Nanobody designs against D,D-heptose 1,7-bisphosphate phosphatase

Target, D,D-heptose 1,7-bisphosphate phosphatase from Pseudomonadota: MPDWMATHMKLLILDRDGVINEDSPDYIKSPDEWIPIAGSLEAMGELSRAGWSLVVATNQSGVARGYYDVQMLNRIHTRMYKAANEAGGHIDAVFFCPHGPEDGCDCRKPLPGMIIDIARRYHMQPTDCIMVGDSLRDLQAIAAAGGHPLLVRTGNGESTEAAGNLPAGTLVFDNLAAVARHLLTHEPMRSAPTAE

Starting nanobody, numbered sequentially along the chain: QVQLQESGGGSVQAGGSLKLSCAASGRTSKTFTFGWFRQAPGQDREFVATIFFGGGTSYADSVKGRFTISRDNAKNTGYLQMNSLKPEDTAVYYCAAGSRYEVFNEGSAYYWGQGTQVTVSS

A model of the two together, with the target as the first chain:
Amino acid sequence: MPDWMATHMKLLILDRDGVINEDSPDYIKSPDEWIPIAGSLEAMGELSRAGWSLVVATNQSGVARGYYDVQMLNRIHTRMYKAANEAGGHIDAVFFCPHGPEDGCDCRKPLPGMIIDIARRYHMQPTDCIMVGDSLRDLQAIAAAGGHPLLVRTGNGESTEAAGNLPAGTLVFDNLAAVARHLLTHEPMRSAPTAE
Amino acid sequence: QVQLQESGGGSVQAGGSLKLSCAASGRTSKTFTFGWFRQAPGQDREFVATIFFGGGTSYADSVKGRFTISRDNAKNTGYLQMNSLKPEDTAVYYCAAGSRYEVFNEGSAYYWGQGTQVTVSS
């Protein structure tokens, strides 16, 4: 068991597209275009029931490109919240970057800005954060923050693994369900009721 | 530590207007998302509006077209202009704040104000 898993707060950062729901080269522009990946919502339910906080970090350049606005993005996320809840999961928060690749922001993956914002929000060191992604940008973002990258083979993940150059220490899984099984059998041992 | 102080609540007749303010203070980043929620007696707290750091806004269907959320970044203050008020808008209104591009889940915002009463009489 890696040392960071033994002492980590139960918080898991998830990419949205390719991890929770099917990715689209044409962007996800409405709730009807948001389609869950088989098994992902159930995995989120298992994690939530075991006391894990789930937080989403997603690049949403469709906002900068004018394909949808933040009102529509929020409607898409409302469907995602509802679908997760129906499976017994709870998404604690969603963080997004609305910028395009040339906007010069610090929040668009592979930059670590969303990871840093999440760490601050949850009073964690970025070096203790864990993120699940399907693309190199996801893994690079969490690695740049000094955290722990988990790759899933859903979405673009098979191509990401095959292309190589994964950040050091990247763990690879078939899907979010496999990540959940791993975390639930290797949970950090914290004495939360007596640690007060 | 961020503290949110709401102001601007009160009583108005139906069709009237009110403007709520939410001033943020404390030792944290100035890059907030602001939001407003409301809770009527006997009902769950409901989302009203949010404005992200970059200025993008989202509204609940029940208030769209009547309410306008805005912000003054220099003052670390969010505002809710409420026009064409209806008796159904009567509630305690809560300011919420979070990270610059944080989508507020129901009741999940990082910081909350104490609430301000809005009463709309027929």

Every structure and binding outcome described here is a computational prediction, not a measurement.

Design 1. Predicted engagement of the target by the Y101W/E102L/E106F variant wanes sharply relative to the starting nanobody, which is the initial reference. In CDR3, Tyr101 lies against target Phe96, Pro98 and His99 and forms a backbone hydrogen bond with Phe96. The larger Trp101 also reaches target Cys107 but loses that bond. Leu102 still touches target Phe95 but cannot make the salt bridge that Glu102 forms with target Arg121. Binder position 106 finds no lasting partner as either residue. The lost polar interactions probably outweigh the added hydrophobic surface.

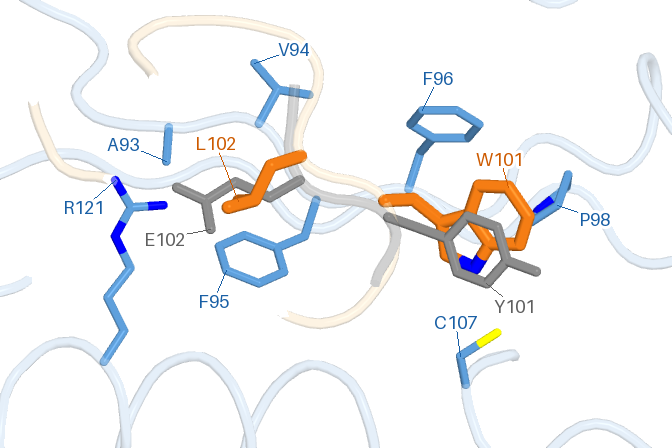
Y101W and E102L near target Phe95, Phe96, Pro98 and Arg121, with old side chains in gray, new ones in orange and target residues in blue. Only one of the repeated predictions is pictured each time, with dashes for its possible hydrogen bonds; some don't hold up in repeat predictions, and the text doesn't count them.

Design 2. Assuming the binder acquires Y101W/Y110A, the complex is expected to be much less stable. Trp101 keeps the backbone bond here and reaches target Cys107, but its side chain leaves target Phe96. Ala110, in CDR3, still touches target Arg121 but lacks the hydrogen bond from Tyr110 to target His123. Either substitution could be responsible.

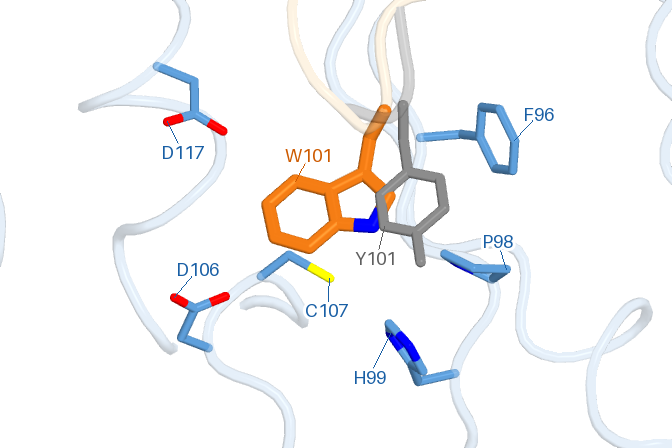
Y101W with target Phe96, Pro98, His99 and Cys107.

Design 3. Following Y101W/E102G, the modelled complex is far less stable. The binder cannot be placed reliably, so its new contacts are unknown. Glycine has no side chain to cover target Phe95 or pair with target Arg121, and its flexibility may loosen the CDR3 stretch that bonds to the target's strand.

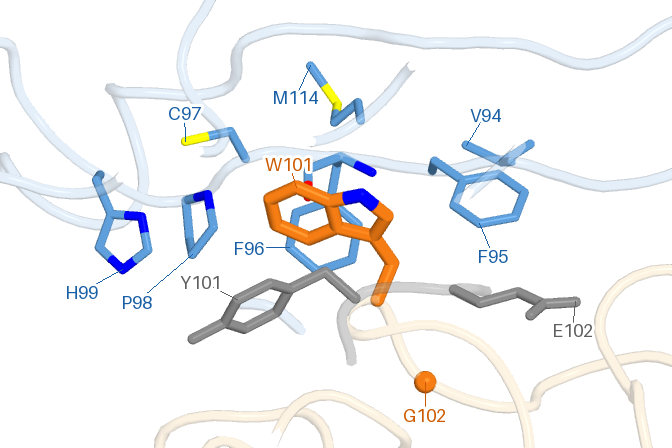
Y101W and E102G laid onto the reference pose, beside target Val94, Phe95, Phe96 and Pro98.

Design 4. Computed engagement by the E102F/N105L variant falls steeply. Phe102 spreads over target Ala93, Phe95 and Arg121, at the expense of the salt bridge. Leu105, also in CDR3, keeps the contact with target Tyr81 and adds Val94, but gives up the hydrogen bond from Asn105 to the backbone of target Ile91. Both substitutions trade a polar interaction for nonpolar contact, apparently a poor exchange for at least one of them.

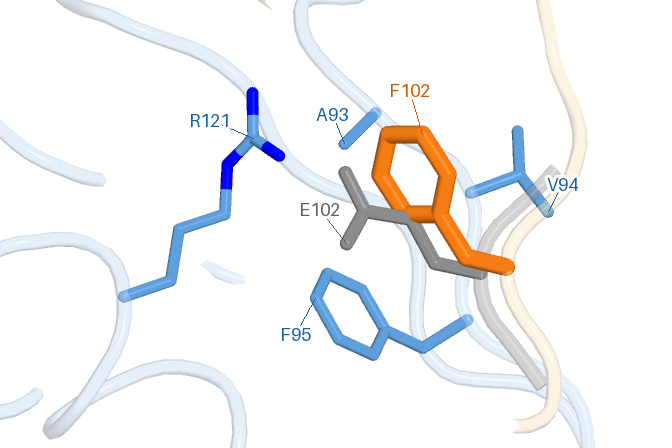
E102F with target Ala93, Val94, Phe95 and Arg121.

Design 5. With F52Y/E102L/V103M, the complex is predicted to be less stable. Tyr52, in CDR2, stays against target Val70 and Phe96 and adds a hydrogen bond to target Asn74. Met103, in CDR3, keeps valine's hold on target Val94 and Phe96 and extends to Leu73, Asn74 and His77. However, Leu102 again forfeits the salt bridge, binder Tyr101 leaves target Phe96, and binder Asn105 loses its bond to target Ile91. The missing charge pair is a plausible cause, though it is not isolated.

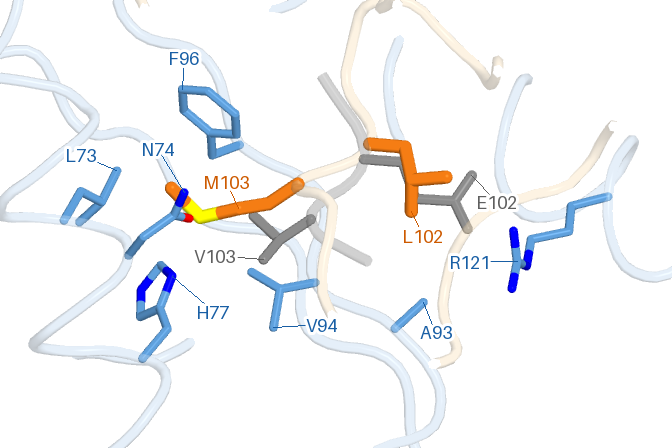
V103M and E102L among target Leu73, His77, Val94, Phe96 and Arg121.

Design 6. Following Y59D/Y101F, predicted stability drops substantially. Asp59, in CDR2, preserves the hydrogen bond to target Gln71, which uses the binder's backbone. Phe101 keeps its own backbone bond, but its ring moves from target Phe96, Pro98 and His99 to Phe95, Cys107, Gly113, Met114 and Asp117. Nearby, binder Val103 loses its side-chain contact with target Val94. Without the hydroxyl, the ring may settle where it disturbs the loop, although the new charge at 59 could also matter.

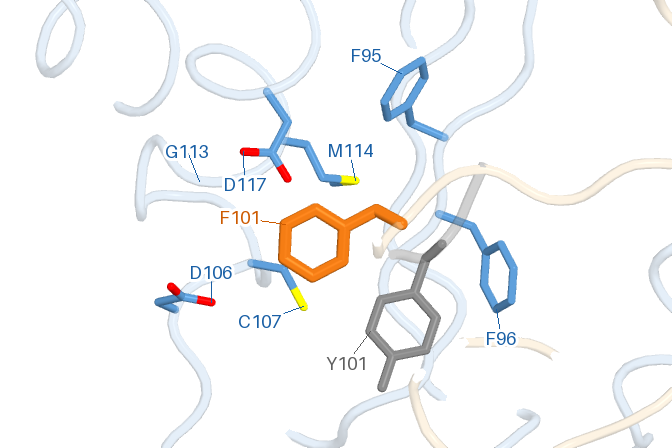
Y101F with target Phe95, Phe96, Cys107, Met114 and Asp117.

Design 7. Engagement by the S58A/Y101W/E106F variant is predicted to weaken greatly. Ala58, in CDR2, touches target Gln71 and Asn74 but cannot hydrogen-bond to them as serine does. Phe106 now settles against target Thr78, Tyr81 and Lys82. As in design 1, Trp101 reaches target Cys107 and loses the backbone bond to Phe96, which may cancel any benefit from Phe106.

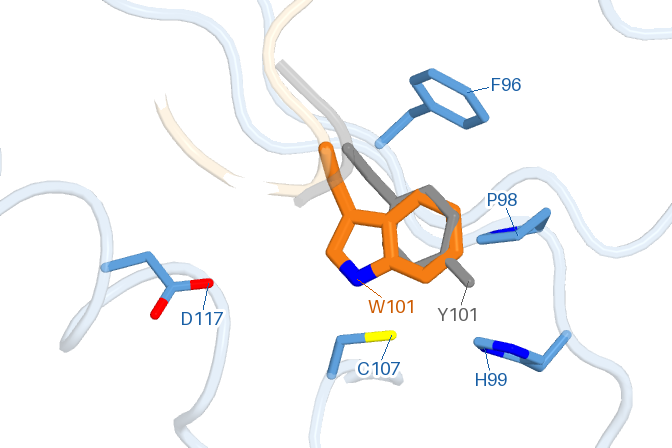
Y101W beside target Phe96, Pro98, His99 and Cys107.

Design 8. If the binder takes G56L/E106F/S108N, the complex is expected to be more stable. In CDR2, Gly56 only grazes target Val70, whereas Leu56 rests against it. In CDR3, Phe106 replaces a glutamate with no steady partner and nestles among target His77, Thr78, Tyr81 and Val94, a patch suited to an aromatic ring. Asn108 bonds to the backbone of target Asp92, replacing the backbone bond from Ser108 to target Arg121. Binder Asn105 shifts from target Tyr81 and Ile91 toward Asn74. The gain plausibly comes from covering new surface while binder residues 100 to 103 stay intact, but the three contributions cannot be separated. This design becomes the reference.

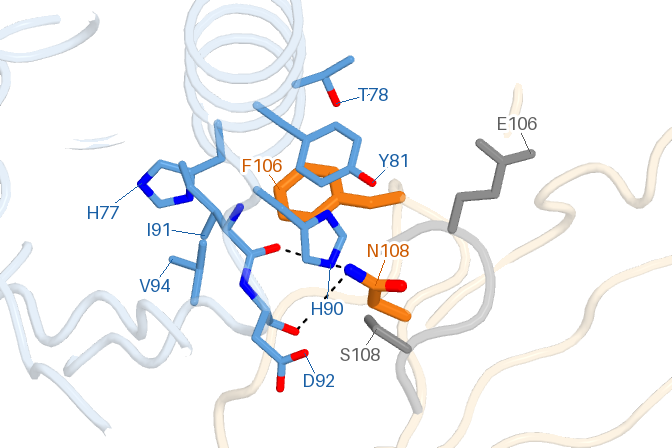
S108N and E106F with target His77, Thr78, Tyr81, Asp92 and Val94.

Design 9. Following F52Y/Y101W/Y110D, the modelled complex is less stable than the new reference. Tyr52 adds its bond to target Asn74, and Trp101 retains tyrosine's contacts. Asp110 exchanges hydrogen bonds to target His123 and the Arg121 backbone for a salt bridge with Arg121. The contacts do not clearly explain the decline.

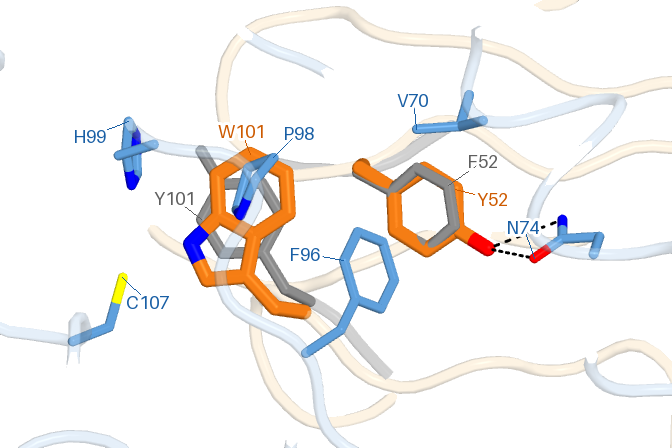
Y101W and F52Y near target Val70, Asn74, Phe96 and Pro98.

Design 10. Predicted engagement by the Y59S/R100N/F106M variant wanes markedly. No dependable binding arrangement emerges. In the reference, CDR3 residue Arg100 forms salt bridges with target Asp106 and Asp117, which a short, neutral asparagine cannot reproduce. Met106 gives up the ring beside target Tyr81, and Ser59 removes an aromatic side chain where the backbone bonds to target Gln71. Losing the arginine is a likely, but unproven, cause.

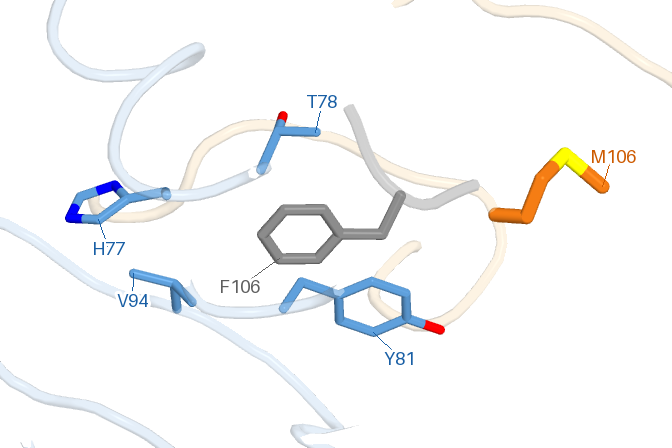
F106M laid onto the reference pose, with target His77, Thr78, Tyr81 and Val94.

Design 11. Given S58A/V103I, the complex is expected to be about as stable as before. Ala58 trades serine's hydrogen bonds to target Gln71 and Asn74 for nonpolar contact with Val70 and Gln71. Ile103, branched like valine, keeps the backbone bond to target Val94 and the contacts with His77, Val94 and Phe96, and adds Leu73. Both substitutions seem tolerated, unless their effects cancel. Neither is carried forward from this design.

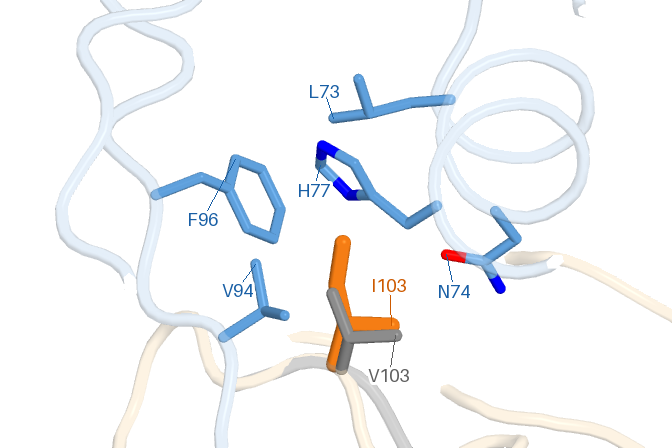
V103I among target Leu73, His77, Val94 and Phe96.

Design 12. Following Y101W/V103I, the predicted complex is less stable. Ile103 reproduces valine's contacts, and Trp101 keeps those of tyrosine while adding target Cys107, so the contacts offer no explanation. Since Ile103 appears tolerated in design 11 and every Trp101 design so far fares worse than its reference, tryptophan is the likelier liability.

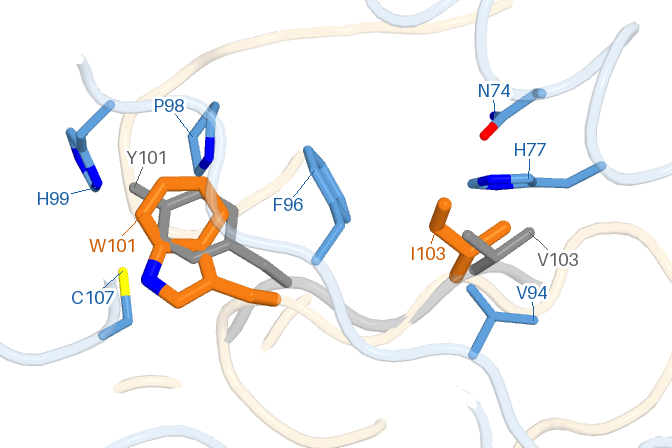
Y101W and V103I with target His77, Val94, Phe96, Pro98 and Cys107.

Design 13. Computed engagement by the S58A/Y110P variant strengthens. Ala58 keeps contact with target Gln71 without serine's hydrogen bonds. Pro110 still lies against target Arg121 but drops tyrosine's bonds to its backbone and to His123. The contacts alone do not account for the gain. Proline may stiffen the end of CDR3 in a useful shape, and the neutral result with Ala58 in design 11 hints at this without isolating it. This design becomes the reference.

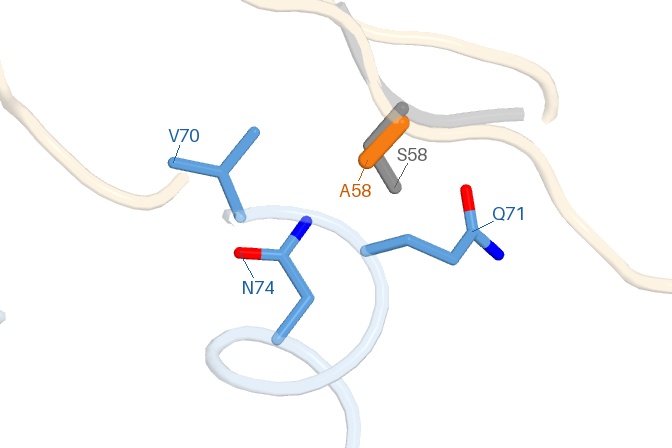
S58A beside target Val70, Gln71 and Asn74.

Design 14. Assuming the binder acquires T50L/Y101K/F106W, the complex is predicted to be far less stable. Its geometry is too uncertain to assign contacts. Lys101 puts a flexible, charged chain where tyrosine covers target Phe96, Pro98, His99 and Cys107. Trp106 may crowd the patch around target Tyr81, and Leu50 adds bulk in CDR2 where threonine only brushes target Asn74. Any of these could disrupt the fit.

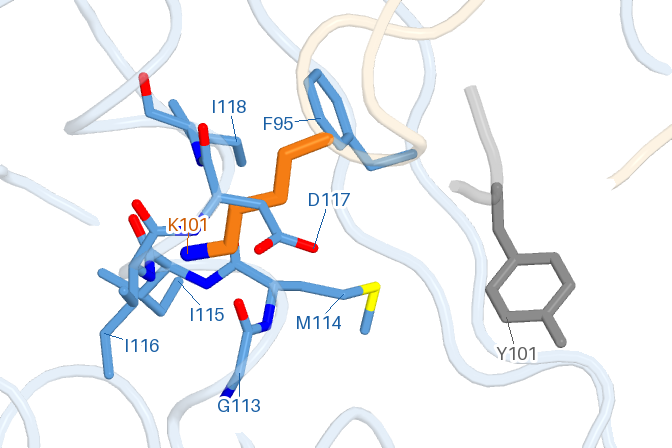
Y101K laid onto the reference pose, near target Phe95, Gly113, Met114 and Asp117.

Design 15. Following F52Y/S99A, the modelled complex is about equally stable. Tyr52 again keeps target Val70 and Phe96 and bonds to Asn74, while Ala99, in CDR3, touches target Phe95 just as serine does. The new hydrogen bond may merely repay the cost of taking a hydroxyl out of water. The reference is unchanged.

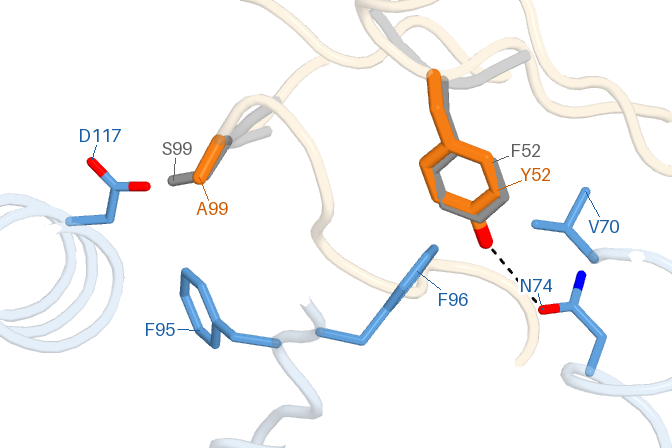
F52Y and S99A with target Val70, Asn74, Phe95 and Phe96.

The best design overall is design 13, which carries G56L/S58A/E106F/S108N/Y110P. It has a confidently modelled interface and is predicted to bind better than the starting nanobody.

Final sequence: QVQLQESGGGSVQAGGSLKLSCAASGRTSKTFTFGWFRQAPGQDREFVATIFFGGLTAYADSVKGRFTISRDNAKNTGYLQMNSLKPEDTAVYYCAAGSRYEVFNFGNAPYWGQGTQVTVSS

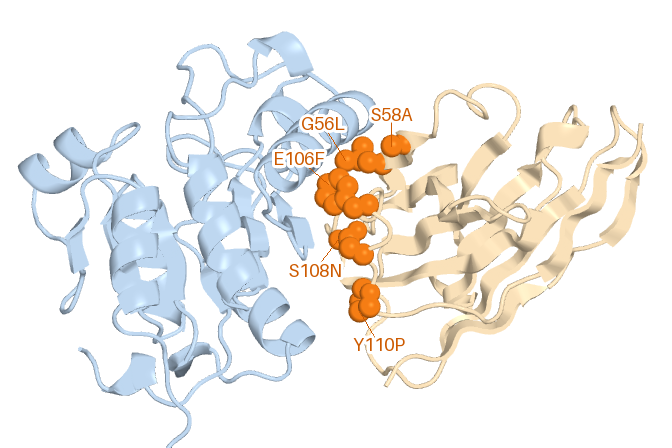
The final complex, with the target in pale blue, the binder in pale orange and side chains that differ from the start as orange spheres.

Against this target, the predictions favor a CDR3 that runs along the strand from Val94 to Phe96, held by backbone bonds from binder positions 101 and 103. They favor arginine at 100 for target Asp106 and Asp117, tyrosine at 101 over target Phe96 and Pro98, glutamate at 102 for target Arg121, and valine or isoleucine at 103.

Around that core, the favored combination has binder Phe106 against the helix bearing target His77, Thr78 and Tyr81, with Asn105 and Asn108 supplying hydrogen bonds and Pro110 beside target Arg121. In CDR2, it has Phe or Tyr at 52 and Leu56 at target Val70, and a small residue at 58 and the backbone of 59 at target Gln71. Framework Asp61 pairs with target Arg75, while binder Arg27 and Lys64 remain near the like charges of target Arg120 and Arg75, respectively.

The predictions disfavor replacing Tyr101, even with another aromatic residue, and removing the charge at 100 or 102. Every design that does so fares worse, though always alongside other substitutions, and extra contacts do not make up the difference.